Biochemist: The target is a Uma2 family endonuclease from Moorena, with this sequence: MQSPSITNSLDAFLQQPNIEASPAWEFIHGHPKQKPMPTLFHSRLQRNLVNAINNQTHACVAIQELRCIIPPLSPVPDIVVVKRDRLGDQDGPLQGSPDWLIEIRSPDQSTLDLQNKILHFRCAFRWRIKFATGRTS

The starting design is an 85-residue minibinder: DRLAAFLIAPRRLRELARAFRRAGSAEEPAALIRAIPPDEESVIVRPNLESDPREEFRRILRIIAEVYARERGIPPDERDYEEPD

Here is the predicted structure of the unmutated complex.
């Protein structure tokens, strides 16, 4: 398997032919990074989460390993949850942020790599938690 | 009013949700993520609550907490899937 070329551009990264390897490559902080291989616990949790969400919710669909295009990033989350009306008949990556992004931390995943991935997403979007009774407590 | 990412380690869910509510930056939530032990498996979520009804948010969070507890072999704690304050 040939690794993707180093690039500082999301557009150039997305044109690379090998980014949909197993495990897939993500574009984080201007660099391609390959996801870690899953363990049994990771894979079973992922499967069981997808099944449980899809069996117990009907407005949303949980989908594993779906590429998202969220400029300047292109993550491939372990699970995305998207509202059903966002899914048409068009194939390909999800354009924009999913309604939920679920990541399962592997025991061998470095804390720095996980922190960079999660915090970079937040830097790409404004941070707020909206509450029923107000915010900021 | 865009919604921040939530990070779910089941026994830290409420603390992380509170940190995201208070934060004007990513630093406090980042410190909590760094404090998760390296050998602890966890689930990290980022809901978009602007487009997600509160009932569906609560349902999905409950599902995540219950499935995670089962896979870890621990009893679920109802406070792990309550809507953050």
């Amino acid at each position: 398997m040939q690794s993707p070329s180093i690039t500082n551009s999301l557009d150039a990264f997305l044109q690379q032919p090998n980014i949909e390897a197993s495990p897939a490559w993500e574009f984080i902080h201007g660099h391609p990074k390959q996801k870690p291989m899953p363990t049994l616990f990771h894979s079973r949790l992922q499967r069981n989460l997808v099944n449980a969400i899809n069996n117990q919710t009907h407005a949303c669909v949980a989908i594993q390993e779906l590429r998202c295009i969220i400029p300047p990033l292109s993550p491939v989350p372990d699970i995305v949850v998207v509202k059903r009306d966002r899914l048409g008949d068009q194939d390909g990556p999800l354009q924009g942020s999913p309604d939920w992004l679920i990541e399962i931390r592997s025991p061998d995943q470095s804390t720095l790599d996980l922190q960079n991935k999660i915090l970079h997403f937040r830097c790409a979007f404004r941070w707020r938690i909206k509450f029923a009774t107000g915010r900021t407590s | 009013d865009r919604l921040a990412a939530f990070l779910i380690a089941p026994r830290r869910l409420r603390e992380l949700a509170r940190a995201f509510r208070r934060a004007g930056s990513a630093e406090e939530p980042a410190a909590l993520i760094r404090a998760i032990p390296p050998d602890e498996e966890s689930v990290i979520v980022r809901p978009n609550l602007e487009s997600d009804p509160r009932e569906e948010f609560r349902r999905i969070l409950r599902i995540i907490a219950e499935v995670y507890a089962r896979e870890r072999g621990i009893p679920p704690d109802e406070r792990d899937y309550e809507e953050p304050d």

How does it sit on the target?

Structural biologist: Every structure and change in binding here is computed, not measured. The binder's second strand pairs with a target strand, its S42, I44, R46 and N48 making backbone hydrogen bonds to target R105, E103, L101 and D99. The binder's third helix lies along target residues F41 to T57 and helps cover target W100, while its second helix meets target Q115, I118 and L119.

Biochemist: Binder A26, in the second helix, grazes target L119 and W127. Would ordering A26S give me a better binder than I have now?

Structural biologist: No, an equivalent one is predicted, so the starting design remains the incumbent. The binder shifts, serine meets target R122, and binder I33 and P37 gain contacts with target Q115 and R105, to no evident benefit.

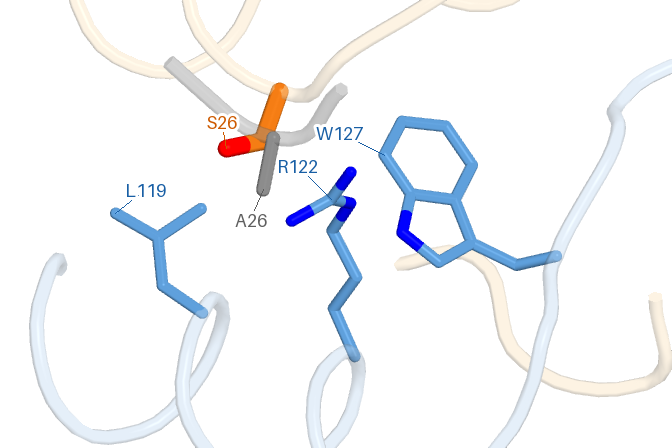
A26S beside target L119, R122 and W127, with the old side chain gray, the new one orange and target residues blue. Only one of the repeated predictions is pictured each time, with dashes for its possible hydrogen bonds; the text counts only contacts that most of the models share.

Biochemist: Binder I44, on the pairing strand, rests against target E103, L114 and I118. Does I44F raise, lower or preserve binding?

Structural biologist: It preserves predicted binding. In an adjusted pose, phenylalanine keeps the backbone bond to target E103 but packs only against I118. One hydrophobic side chain seems able to stand in for another.

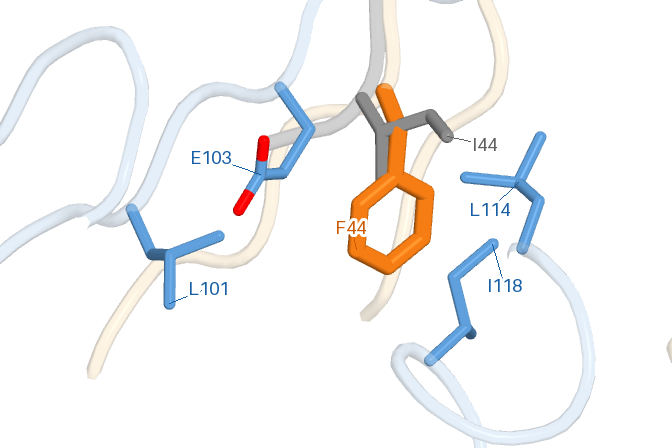
I44F with target L101, E103, L114 and I118.

Biochemist: In the third helix, binder E71 lies against target R44 and L45, forming a salt bridge to R44 and a hydrogen bond to target N48. Would E71W bind better or worse than the incumbent?

Structural biologist: Worse, according to the prediction. No reliable pose emerges, so the new contacts are unknown. Tryptophan cannot form the salt bridge, and its bulk may fit poorly against the target helix.

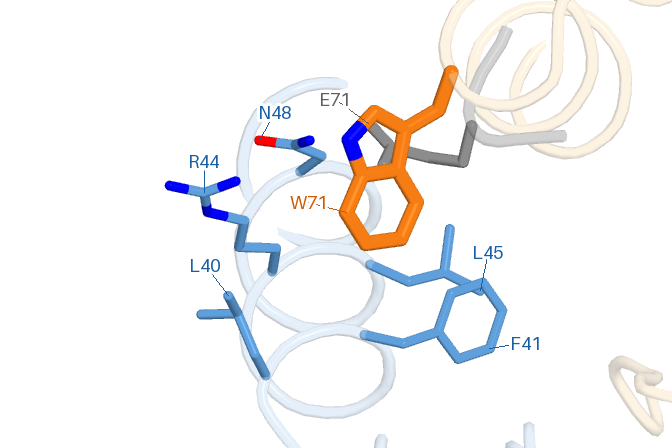
E71W with target L40, F41, R44, L45 and N48.

Biochemist: Binder A4, in the first strand, has no consistent contact with the target. Does A4Y enhance binding?

Structural biologist: No, modelled binding is unaltered. The pose moves and binder R46 settles against target L101, but tyrosine finds no lasting partner, which may be why its size adds nothing.

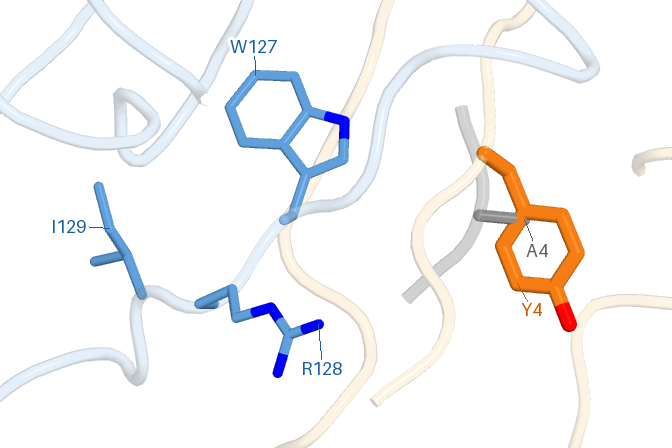
A4Y with target W127, R128 and I129.

Biochemist: On that same strand, binder L7 just brushes target I118. Is L7I likely to harm binding?

Structural biologist: No, it is predicted to be neutral. The binder shifts, its R46 again meets target L101, and isoleucine makes no regular contact. There was probably little to lose here.

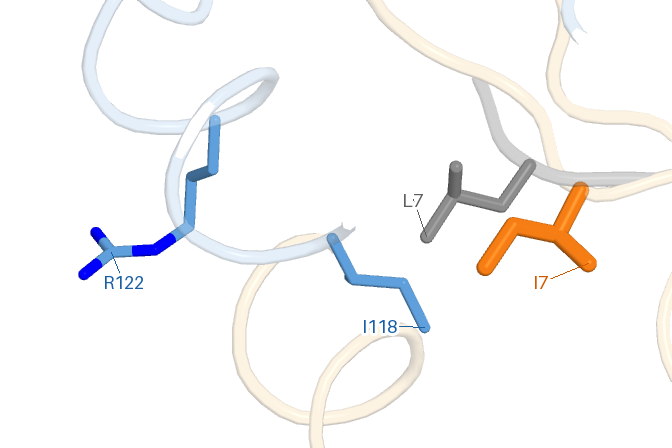
L7I with target I118 and R122.

Biochemist: Binder D52, in the loop after the pairing strand, touches target W100 and hydrogen-bonds to it. Does D52F tend to improve or spoil binding?

Structural biologist: It improves predicted binding, and this variant becomes the incumbent. Phenylalanine nestles against target C60, K83, D99 and W100. As the pose adjusts, binder I44 and R59 stop packing against target E103 and T57. The ring probably buries enough surface to outweigh the lost hydrogen bond, and removing a negative charge near target D99 may also help.

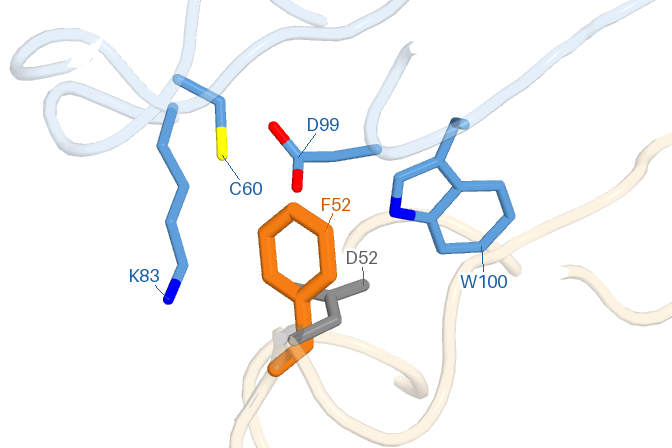
D52F with target C60, K83, D99 and W100.

Biochemist: With D52F carried forward, binder I44 still contacts target L114 and I118 and pairs with E103. Would ordering I44R give me a better binder?

Structural biologist: No, a far worse one is predicted, with no trustworthy pose. My inference is that this hydrophobic site accepts isoleucine or phenylalanine but penalizes burying a charge, which could upset the strand pairing.

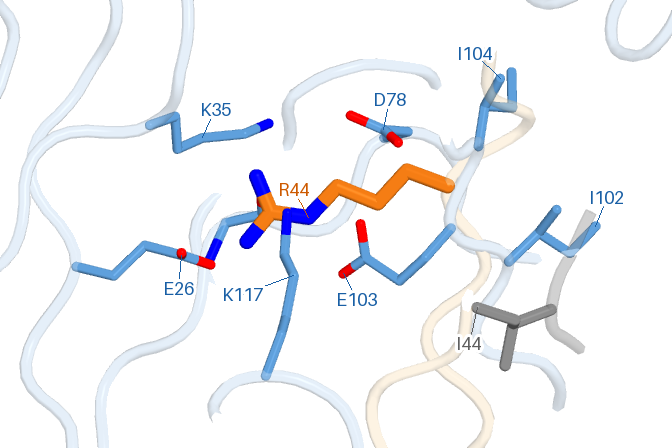
I44R laid onto the earlier design's pose, with target E26, K35, V76, D78, I102, E103, I104 and K117.

Biochemist: Binder E56, in the third helix, only skims target T57. Does E56I raise, lower or preserve binding?

Structural biologist: It preserves computed binding. Isoleucine rests against target A59, but that small contact apparently offers no net gain.

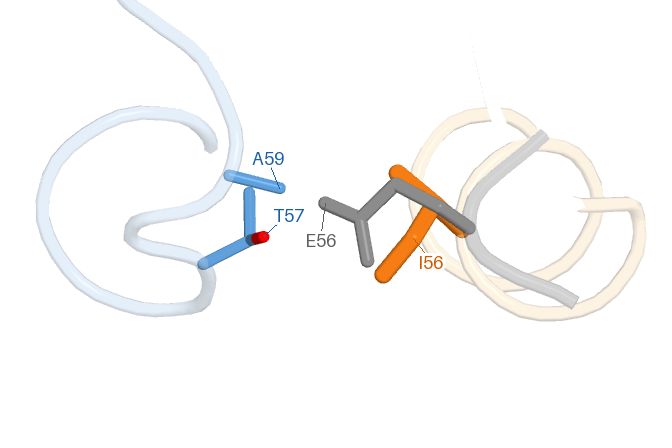
E56I with target T57 and A59.

Biochemist: Binder I33, in the second helix, sits against target Q115 and I118. Would I33R bind better or worse than the incumbent?

Structural biologist: Neither; the prediction is about the same. Arginine has no stable partner, and in the shifted pose binder A30 leaves target L119 while binder Y68 meets target F41. Unlike at position 44, the charge can perhaps escape into solvent.

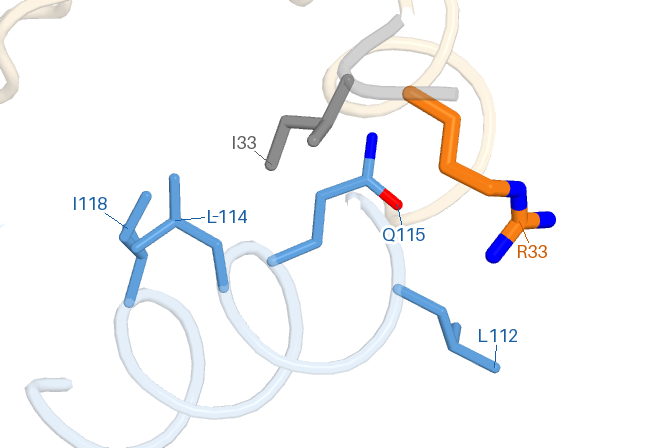
I33R with target L112, L114, Q115 and I118.

Biochemist: Binder loop residue S51 hydrogen-bonds to target D99 and, through its backbone, to target K83. Does S51A enhance binding?

Structural biologist: No, predicted binding is unaltered. The pose moves and the bond to D99 goes, but the backbone bond survives, suggesting that the hydroxyl is dispensable.

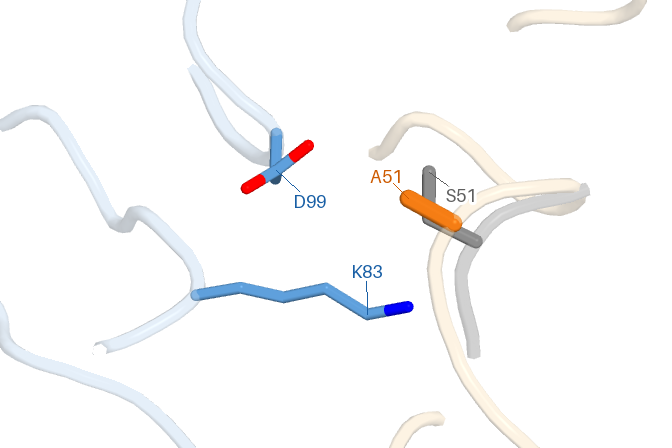
S51A with target K83 and D99.

Biochemist: D1, at the binder's amino terminus, makes no persistent target contact. Is D1V likely to be harmful?

Structural biologist: No, it is expected to be neutral. Valine lightly touches target F125 and R128, and the repositioned binder loses its A30 contact with target L119. Such glancing contacts probably bury little surface.

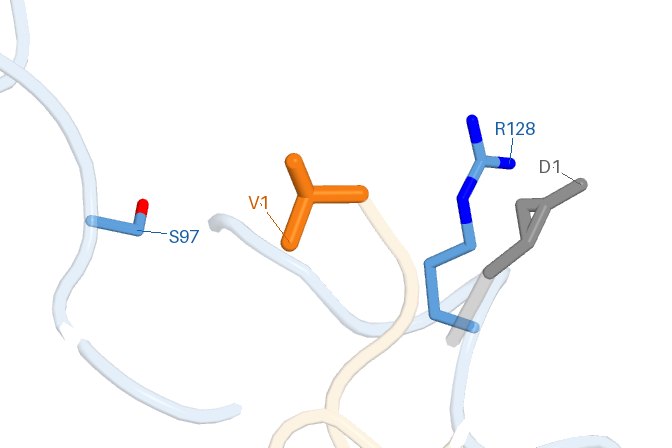
D1V with target S97 and R128, the old binder laid onto the new pose.

Biochemist: Back at binder E56, with its faint contact to target T57, does E56T tend to improve or spoil binding?

Structural biologist: It seems to do neither in the model. Threonine grazes target T57 and A59, and a shift takes binder A30 off target L119 and binder I64 off target W100. With charged, hydrophobic and small polar residues faring alike, this position looks permissive.

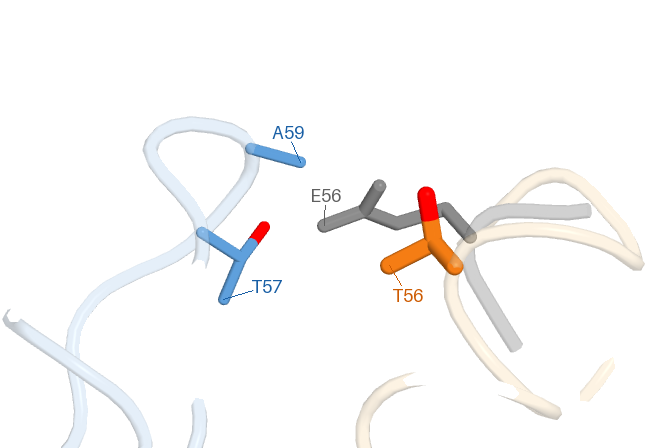
E56T with target T57 and A59.

Biochemist: In the incumbent, binder A26 only just reaches target L119. Would ordering A26G give me a better binder?

Structural biologist: No, an equivalent one by prediction. Glycine has no consistent contact, and the pose changes to bring binder R59 against target T57. As with serine, exchanging small residues here seems to matter little.

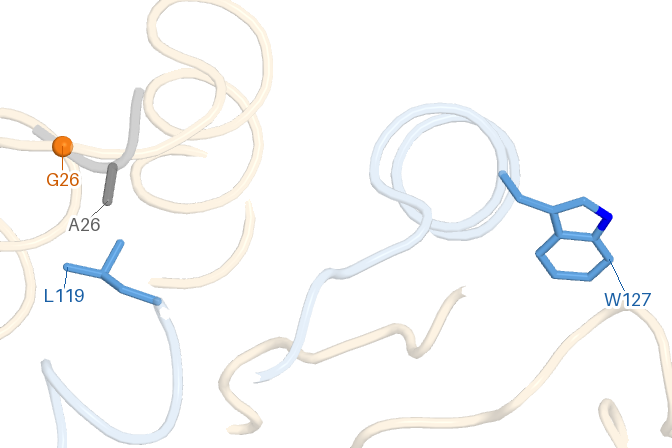
A26G with target L119 and W127.

Biochemist: Binder I44 pairs with target E103 and leans on L114 and I118. Now that F52 is present, does I44F raise, lower or preserve binding?

Structural biologist: It again preserves predicted binding, so isoleucine stays. The ring contacts target E103 and I118 and the backbone bond holds, while binder A30 loses target L119. The site appears to accommodate extra hydrophobic bulk without rewarding it.

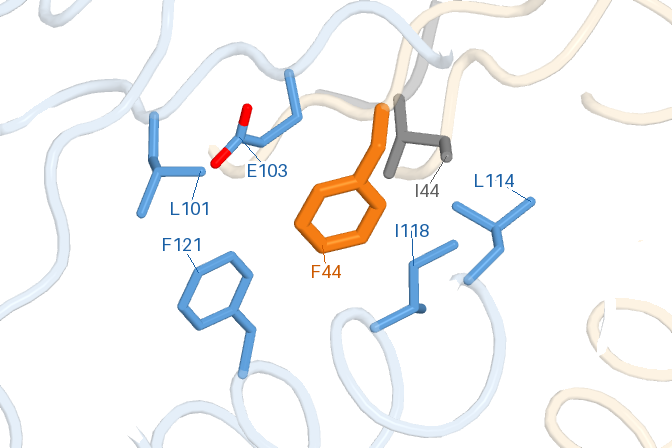
I44F with target L101, E103, L114, I118 and F121.

Biochemist: Binder P29, in the second helix, has marginal contact with target L119. Would P29M bind better or worse than the incumbent?

Structural biologist: Far better in the prediction, making this the new incumbent. Methionine packs against target L119. Binder A30 trades its own contact with that leucine for a backbone hydrogen bond to target Q115, and binder E40 loses one to target R105. The longer, flexible side chain probably covers the leucine better. Removing proline may also let the helix settle differently, and this variant cannot separate the two effects.

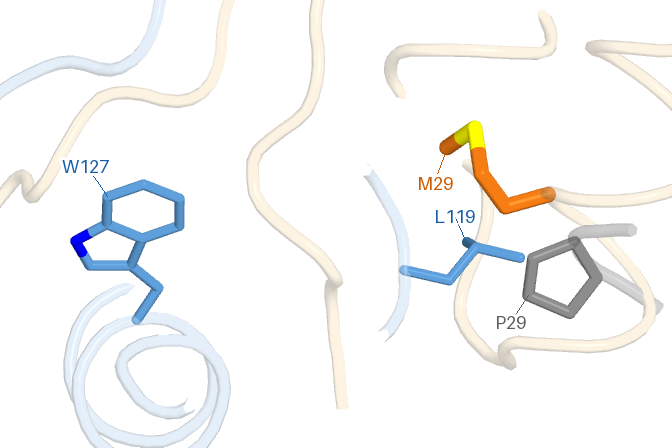
P29M with target L119 and W127.

Biochemist: The incumbent now carries D52F and P29M. Its P47, on the pairing strand, rests against target W100. Does P47F enhance binding?

Structural biologist: No, it greatly reduces predicted binding. Phenylalanine loses the W100 contact and merely brushes target W127. The binder is displaced, its M29 leaving target L119 and its A30 leaving target Q115. The ring is probably too large for the space beside W100.

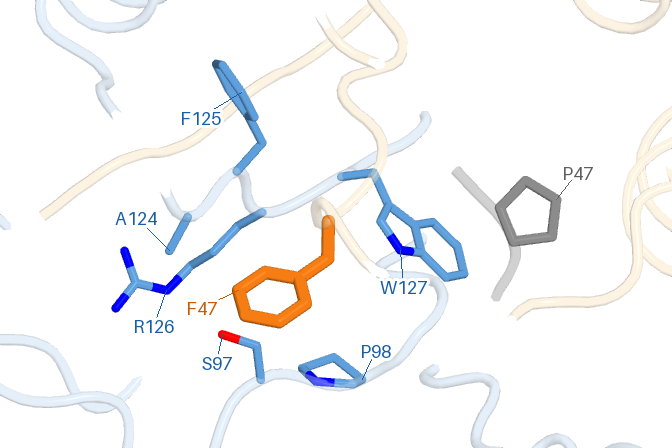
P47F with target S97, P98, A124, F125, R126 and W127, the old binder laid onto the new pose.

Biochemist: Binder P47 therefore stays against target W100. Is P47A likely to harm binding?

Structural biologist: No, it is predicted to be beneficial, and it is kept. Alanine retains the W100 contact, binder L3 gains one with target F121, and binder N48 stops packing against target D99. Alanine presumably fits where phenylalanine cannot, while suiting strand geometry better than proline.

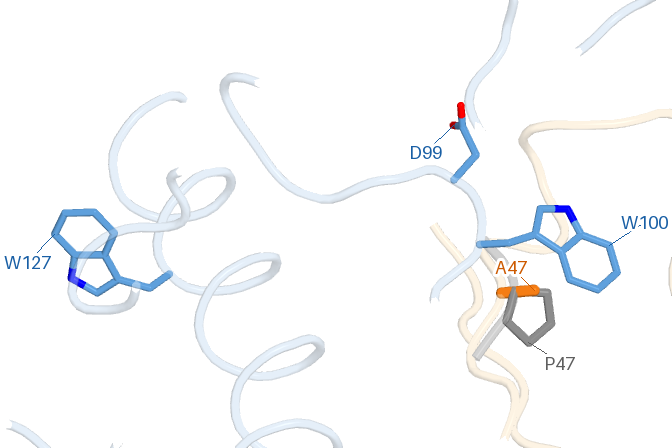
P47A with target D99, W100 and W127.

Biochemist: Which design comes out best overall?

Structural biologist: The one combining P29M, P47A and D52F. It is predicted to bind far better than the start, and its interface is modelled with confidence: DRLAAFLIAPRRLRELARAFRRAGSAEEMAALIRAIPPDEESVIVRANLESFPREEFRRILRIIAEVYARERGIPPDERDYEEPD

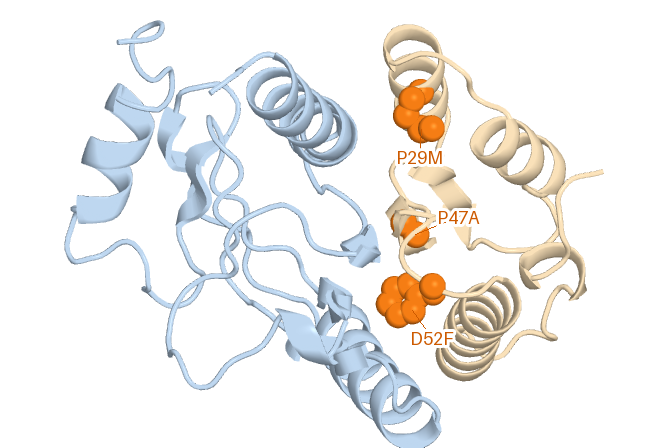
The final complex, with the target pale blue, the binder pale orange and the side chains changed by P29M, P47A and D52F as orange spheres.

Biochemist: So what does this target want from a binder?

Structural biologist: The predictions favor a strand paired with target D99 to R105, flanked by hydrophobic packing. On that binder strand, they favor isoleucine or phenylalanine at 44, facing target I118, and a small alanine at 47, against target W100. Beside it, they favor an aromatic ring at binder 52, spanning target C60, K83, D99 and W100, and methionine at binder 29 to cover target L119. The binder's third helix adds nonpolar contacts through F57, I60, I63, I64 and V67, though no variant tests them, and its E71 hydrogen-bonds to target N48.

The mutations tried at binder positions 1, 4, 7, 26, 33, 51 and 56 make little predicted difference. What the predictions warn against is arginine at 44, a bulky ring at 47, and exchanging the glutamate at 71 for tryptophan.